Biochemist: The target is a DUF306 domain-containing protein from Verrucomicrobiota: MPVVMKSQFTAIIRWTACLLALALTRAAPALGQEASKIDSFETAPLTFGFSSSDGDYHLVQASWDLQKWVTVGQYPGSGKPAKFNDLRGQLGKAHFYRVFTKSEPFPDGLLDREWKLIAFHEADEIIRPKTGRKHTLNLDRNGKITGWNDCNRYFGSFKLEKGNWLKFGKGFGSTLMLCMTGSLDFVFFESLKTSKGFEVDGDKLKLYYGDNAEHWMEFRKND

The starting design is a 63-residue minibinder: MEEIKKKIKKLVKQLLDSGVSEERKKELLEELRKLEKQLPYPPFVVSDEKDGKVKEITVLRIK

A model of the two together, with the target as the first chain:
């Protein structure tokens, strides 16, 4: 059966007509009963799509052994197909994913929680703020970030593009106090500005940054 | 090739079952790893779950 790319196609030679037919067929959306087709590319990062109904909420979780799961994507329902793109600097060992859907917000995800920075992880170094210094973030469902950057309050905007990319708006608004010597305030803002993927594991948050998402900020739930 | 994907789907479904003992999970995972070694590329597996029930399991092969 040589039809796979070949049979009655016979359209290659009259490619203009084929292009028009393909354009028309491409306009039809896949909805309803037909489950969303999961697609991926050969290279990282993994990307796939799934259907979303208005009023549904989604989490995407990842695992390498189907036993330990971390949240790597979060979505409000939109009634439009969604895409997930895993932008973490993983080594390609996470190859199990699951999409949870429910009709109410997820309380255990990334949003509407205050996170306190514990450390920066850069290569073989762990860099910790001095005792008593605080660097926090809260990401609300309205696209606003707020927190402390050492001795200063700050605020800004963010988006979760393709469920996983924390893309912050240009610049943060901040108070302008001069913090004590040894402050990590500059490093904190620069790391946030280059953030990419995230993962949440209960009360722990990793926020990846760096050119290849090879570094991460370690946060704990602030309570 | 399709037979291996079918076996992988079955193992993943069993591993996602909440009623499976920890000892059985280890056995299933080891068998899954053996099947993965028979593939030229690591597979990506996505399950679509709603209200705690698995709706569909897709095995992706990256070329």
């Amino acid at each position: 059966m040589p039809v796979v790319m070949k049979s009655q196609f016979t359209a290659i030679i009259r490619w203009t007509a084929c292009l028009l037919a393909l354009a028309l067929t491409r306009a039809a959306p896949a909805l309803g009963q037909e489950a969303s087709k999961i697609d991926s590319f050969e290279t990282a990062p993994l990307t796939f799509g799934f259907s979303s109904s208005d009023g549904d909420y989604h989490l995407v979780q990842a695992s390498w052994d189907l036993q330990k799961w971390v949240t790597v994507g979060q979505y409000p329902g939109s009634g439009k197909p969604a895409k997930f793109n895993d932008l973490r600097g993983q080594l390609g060992k996470a190859h199990f994913y699951r999409v949870f859907t429910k009709s109410e917000p997820f309380p255990d995800g990334l949003l509407d929680r205050e996170w306190k920075l514990i450390a920066f992880h850069e290569a073989d170094e762990i860099i910790r703020p001095k005792t008593g210094r605080k660097h926090t973030l809260n990401l609300d469902r309205n696209g606003k970030i707020t927190g402390w950057n050492d001795c200063n309050r700050y605020f800004g905007s963010f988006k979760l593009e393709k469920g996983n990319w924390l893309k912050f708006g240009k610049g943060f608004g901040s108070t302008l106090m001069l913090c004590m010597t040894g402050s990590l305030d500059f490093v904190f803002f620069e790391s946030l500005k280059t953030s990419k993927g995230f993962e949440v594991d209960g009360d722990k948050l990793k926020l990846y940054y760096g050119d290849n998402a090879e570094h991460w900020m370690e946060f704990r739930k602030n309570d | 090739m399709e037979e291996i994907k079918k076996k992988i789907k079955k193992l993943v479904k069993q591993l996602l079952d909440s009623g499976v003992s920890e000892e059985r999970k280890k056995e299933l995972l080891e068998e899954l790893r053996k099947l993965e070694k028979q593939l030229p590329y690591p597979p990506f597996v996505v399950s679509d779950e709603k209200d705690g029930k698995v709706k569909e399991i897709t095995v992706l092969r990256i070329k």

Where do they meet?

Structural biologist: The binder's first strand pairs with the target strand running through His95, Tyr97 and Val99, while its two helices cover target Phe96 and the loop from Trp64 to Leu66. All structures and effects on binding here are computed, not measured.

Biochemist: What does the first trial, V12I/K63Q, do?

Structural biologist: It is predicted to weaken binding, so the start remains the running best. Binder Val12, in the first helix, rests against target Leu66, and the terminal Lys63 only grazes target Glu42. The variant has no reliable pose, so contacts cannot explain the loss or assign it to either replacement.

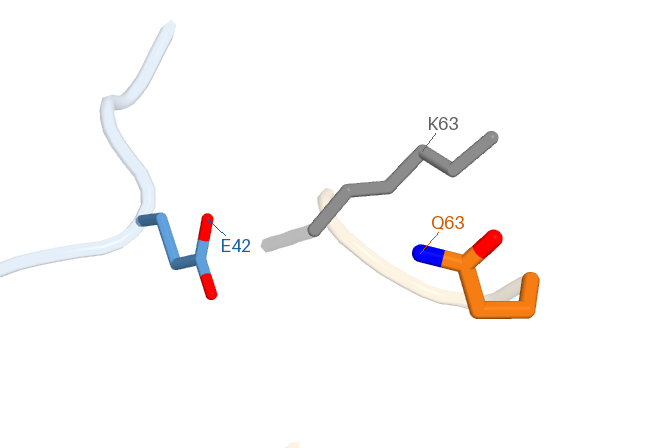
K63Q is overlaid on the earlier pose near target Glu42, with the old side chain gray, the new one orange and the target blue. Each close-up shows one of several predicted models, with close polar atoms joined by dashes; the text counts only contacts that most of the models share.

Biochemist: What about S47I, in the first strand?

Structural biologist: This is predicted to strengthen binding greatly, and it becomes the running best. Binder Ser47 offers only backbone hydrogen bonds to target Tyr97 and Val99. Isoleucine keeps them and adds packing against target Trp69 and Arg98, probably burying nonpolar surface. The pose shifts, and salt bridges form from binder Glu49 to target Arg98 and from binder Lys50 to target Asp56.

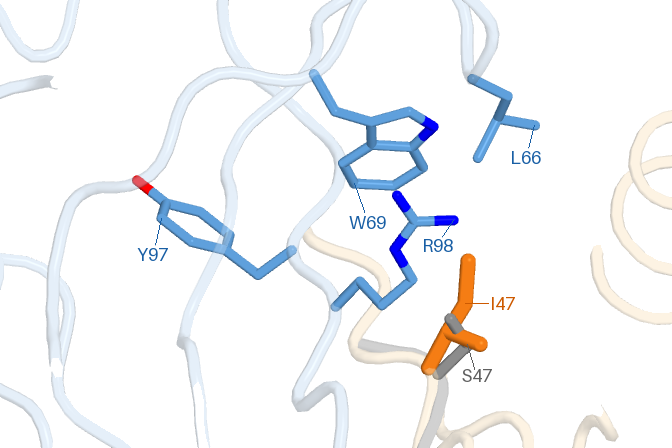
S47I is shown with target Leu66, Trp69, Tyr97 and Arg98.

Biochemist: And V46Y, next door?

Structural biologist: Binding is predicted to weaken, so valine stays. Binder Val46 touches target Phe48, and tyrosine reaches target Val99 as well. The binder shifts, gaining a hydrogen bond from its Lys25 to target Gln67 but losing both new salt bridges. Accommodating the ring may cost more than it earns.

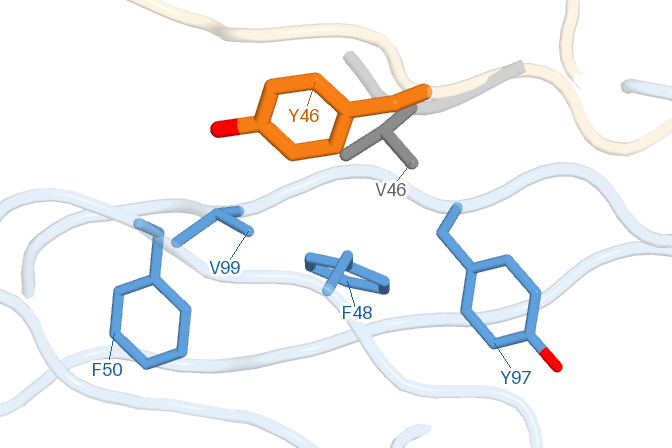
V46Y is shown with target Phe48, Phe50, Tyr97 and Val99.

Biochemist: How does E22G/E49R fare?

Structural biologist: The pair is predicted to weaken binding sharply and is dropped. Binder Glu22, in the second helix, hardly meets target Gln67, whereas Glu49, in the first strand, lies against target Arg98 and Phe100. Arginine there would turn a salt bridge into two facing positive charges, and glycine could loosen the helix. Both ideas are inferences, since the variant cannot be placed reliably.

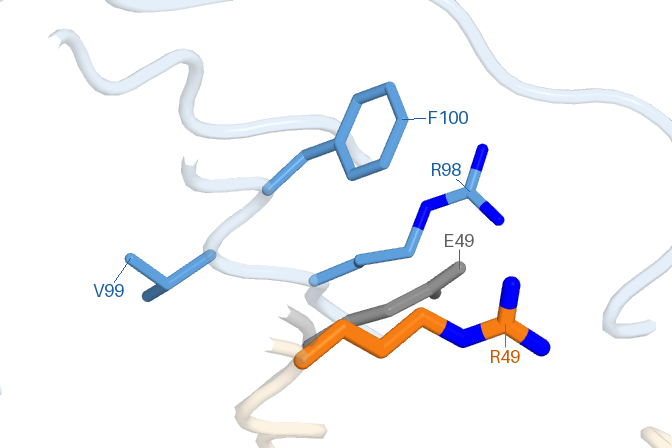
E49R is overlaid on the earlier pose beside target Arg98, Val99 and Phe100.

Biochemist: What happens with L15F/V45N?

Structural biologist: It is predicted to weaken binding, and neither replacement is kept. In the first helix, binder Leu15 contacts target Leu66, and phenylalanine adds Gln67. In the strand, Asn45 retains valine's backbone bonds to target His95 and Tyr97 but sets a polar amide against Phe96. The pose moves, and binder Leu32, Pro42 and Glu49 lose packing against target Phe96, His95 and Arg98, respectively. Either replacement could be responsible.

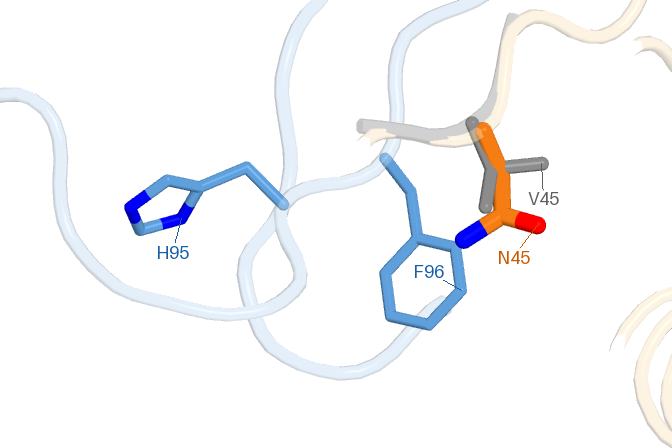
V45N is shown with target His95 and Phe96.

Biochemist: What does I47T give?

Structural biologist: Threonine is predicted to weaken binding, so binder Ile47 stays. The backbone pairing survives, but the side chain no longer packs against target Trp69 and Arg98, and binder Glu49 also loses its packing with Arg98. Threonine branches like isoleucine, yet seems too short and polar to fill this spot.

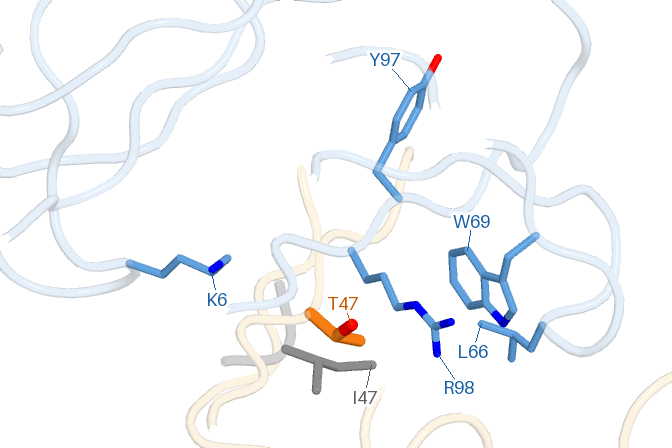
I47T is shown with target Lys6, Leu66, Trp69, Tyr97 and Arg98.

Biochemist: And F44M, earlier in that strand?

Structural biologist: Predicted binding is essentially unchanged, and the running best keeps Phe44. Its ring sits against target Leu46, while methionine also reaches target Phe48 and Tyr97. A flexible hydrophobic chain can apparently stand in for the ring, though touching more residues brings no clear advantage.

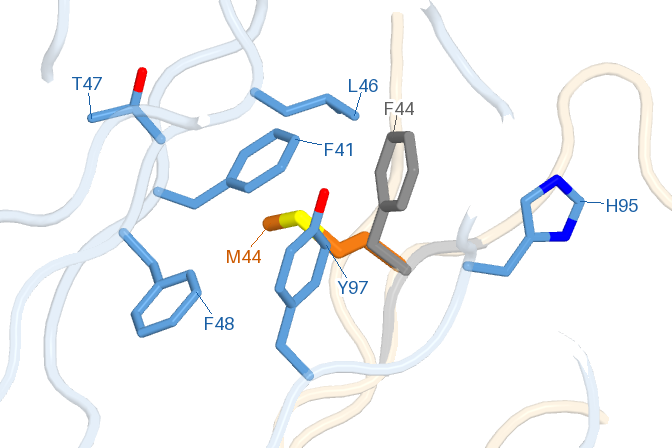
F44M is shown among target residues including Leu46, Phe48, His95 and Tyr97.

Biochemist: What comes of K37D, in the second helix?

Structural biologist: It leaves predicted binding about the same and is not carried forward. The pose shifts, but neither lysine nor aspartate makes a lasting contact with the target, which may be why the charge reversal is tolerated.

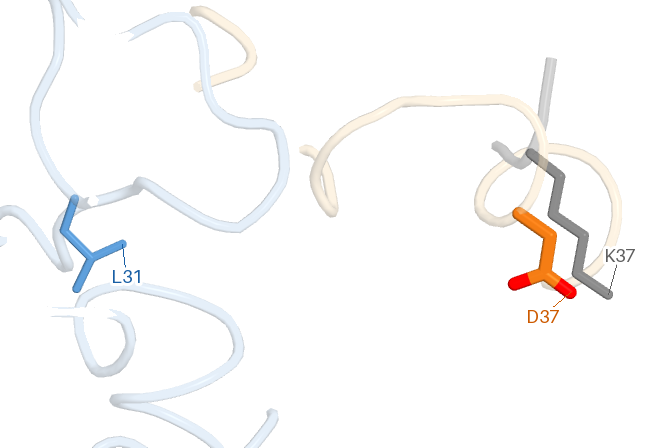
K37D is shown with target Leu31.

Biochemist: How about V45L?

Structural biologist: This replacement is predicted to weaken binding, so binder Val45 remains. Leucine keeps the backbone bonds and the contact with target Phe96, but the binder moves, and its Pro42 and Glu49 lose packing against target His95 and Arg98. The Asn45 variant shares those losses, suggesting that valine's compact shape and preference for strands matter beyond hydrophobicity alone.

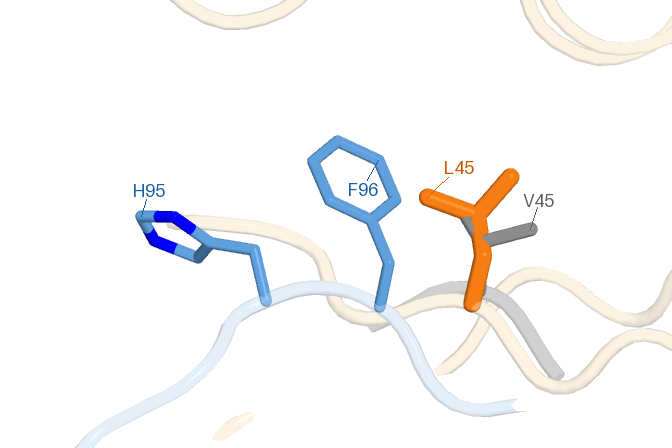
V45L is shown with target His95 and Phe96.

Biochemist: Back in the first helix, what does V12M do?

Structural biologist: Methionine is predicted to weaken binding and is set aside. It keeps valine's contact with target Leu66 and extends to Phe96. In the shifted pose, binder Phe44 gains target Ala94, while binder Leu29 leaves target Asp65. The longer chain may disturb how the helices sit.

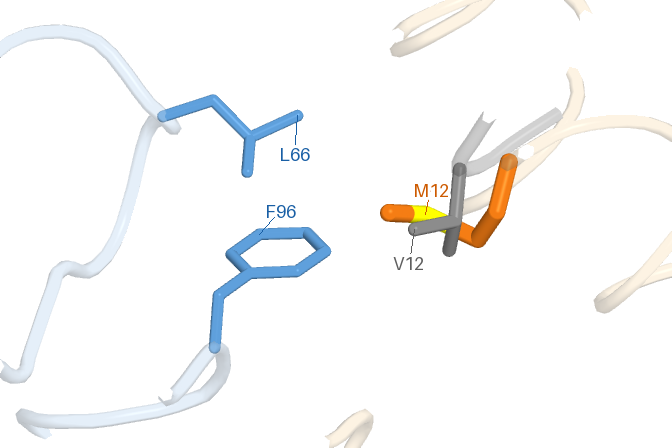
V12M is shown with target Leu66 and Phe96.

Biochemist: And the trial with V12A/E49A?

Structural biologist: Together they are predicted to weaken binding, so the running best stands. Binder Ala12 scarcely reaches target Leu66, although binder Leu16 moves against it as the pose changes. Ala49 keeps the backbone bonds to target Val99 and Thr101 and still touches Arg98 and Phe100, but cannot form the salt bridge. Lost packing and lost charge could both contribute.

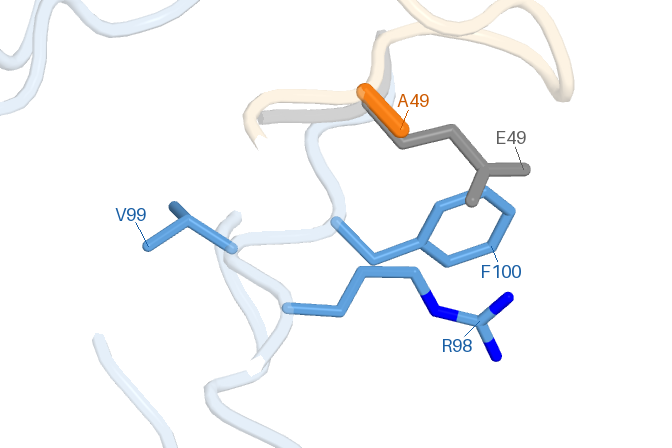
E49A is shown with target Arg98, Val99 and Phe100.

Biochemist: What is the result for I47R?

Structural biologist: Binding is predicted to weaken greatly, and isoleucine is retained. No dependable pose emerges, but arginine would put a long, positive side chain where binder Ile47 nestles against target Trp69 and Arg98. Crowding and charge repulsion are plausible causes.

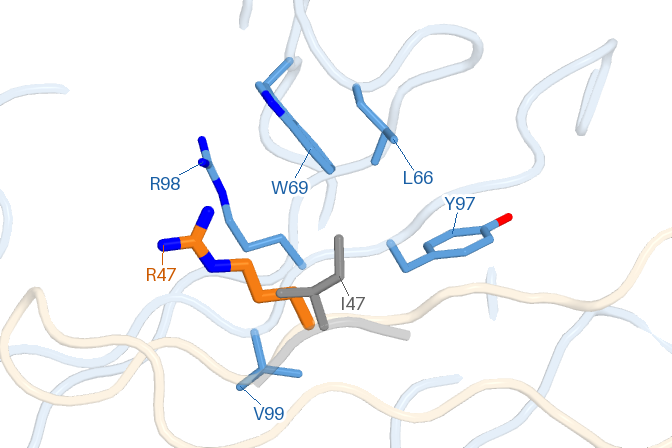
I47R is overlaid on the earlier pose among target Leu66, Trp69, Tyr97, Arg98 and Val99.

Biochemist: How does L32K/E49R compare?

Structural biologist: It is predicted to weaken binding severely and is dropped. Binder Leu32, in the second helix, covers target Phe96, where a lysine charge would probably be unwelcome, and Arg49 would again face target Arg98. The variant's placement is uncertain. Both trials containing E49R fare very poorly, which casts suspicion on it, but neither isolates it.

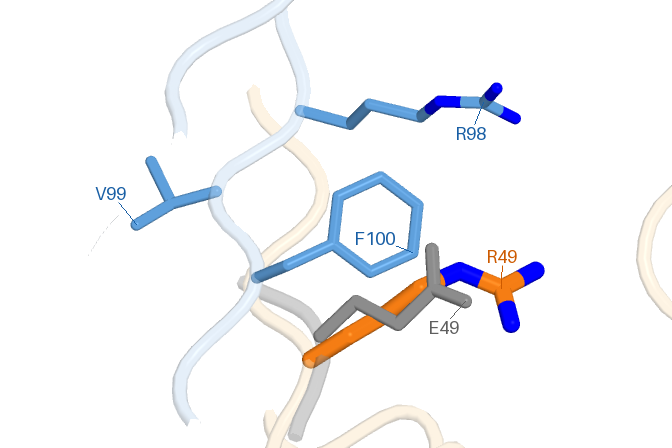
E49R is shown with target Arg98, Val99 and Phe100.

Biochemist: What about L15I?

Structural biologist: Isoleucine is predicted to strengthen binding, and it joins Ile47 in the running best. Both the old and new side chains lean on target Leu66 from the first helix. The different branching may fit more snugly, but the contacts do not explain the gain.

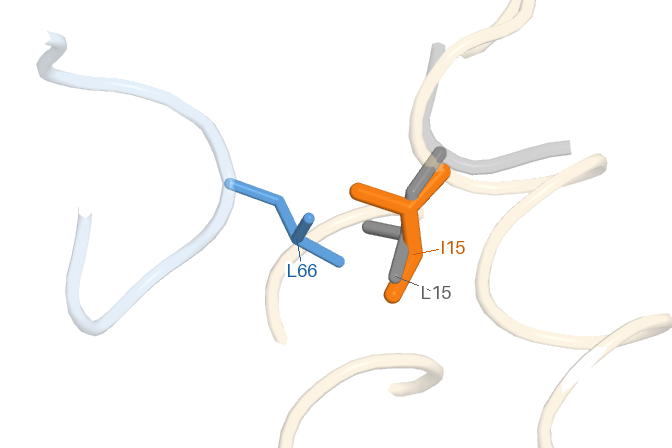
L15I is shown with target Leu66.

Biochemist: And P43N/I62R?

Structural biologist: This pair is predicted to strengthen binding, and both are kept. In the first strand, binder Pro43 only brushes target His95, whereas Asn43 makes a backbone hydrogen bond to it, perhaps because removing proline frees the backbone. In the binder's tail, Ile62 has no stable partner, while Arg62 lightly touches target Leu46, Ala94 and His95. Binder Leu29 gains target Phe96, and binder Phe44 loses His95. The benefit cannot be assigned to either replacement alone.

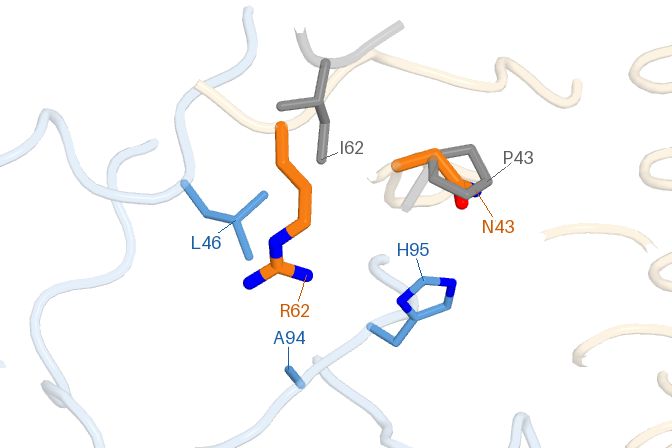
P43N and I62R are shown with target Leu46, Ala94 and His95.

Biochemist: Which design ranks highest overall?

Structural biologist: The one carrying L15I/P43N/S47I/I62R, which has a confidently modelled interface and is predicted to bind far more strongly than the start: MEEIKKKIKKLVKQILDSGVSEERKKELLEELRKLEKQLPYPNFVVIDEKDGKVKEITVLRRK

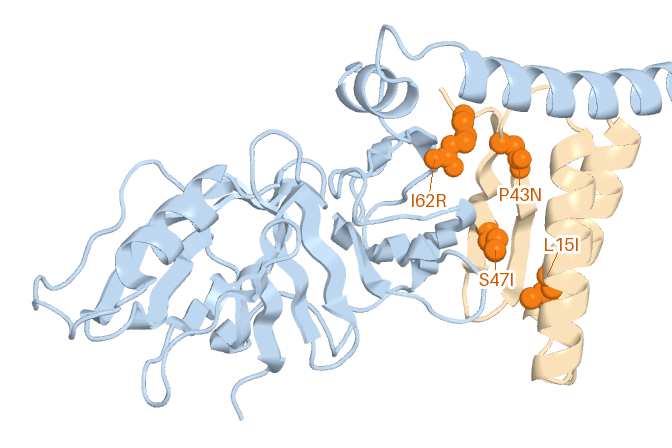
The final complex is shown with the target pale blue, the binder pale orange and the side chains that differ from the start as orange spheres.

Biochemist: So what does this target want from a binder?

Structural biologist: The predictions favor a strand that pairs with the target backbone from His95 to Thr101, using binder positions 45, 47, 49 and 51. The clearest side-chain preference is for hydrophobic Ile47 against target Trp69 and Arg98, where serine, threonine and especially arginine rank lower. Compact valines suit binder positions 45 and 46, beside target Phe96 and Phe48, while position 44 accepts phenylalanine or methionine. Glutamate at 49 appears to complement target Arg98, though that evidence comes from paired replacements, as does the support for binder Asn43 and Arg62.

On the helices, the predictions favor branched nonpolar residues, with binder Val12 and Ile15 against target Leu66, and binder Leu29 and Leu32 over target Phe96. They argue against extra bulk at binder positions 12, 45 and 46, and suggest keeping positive charge away from target Arg98 and polar groups off Phe96.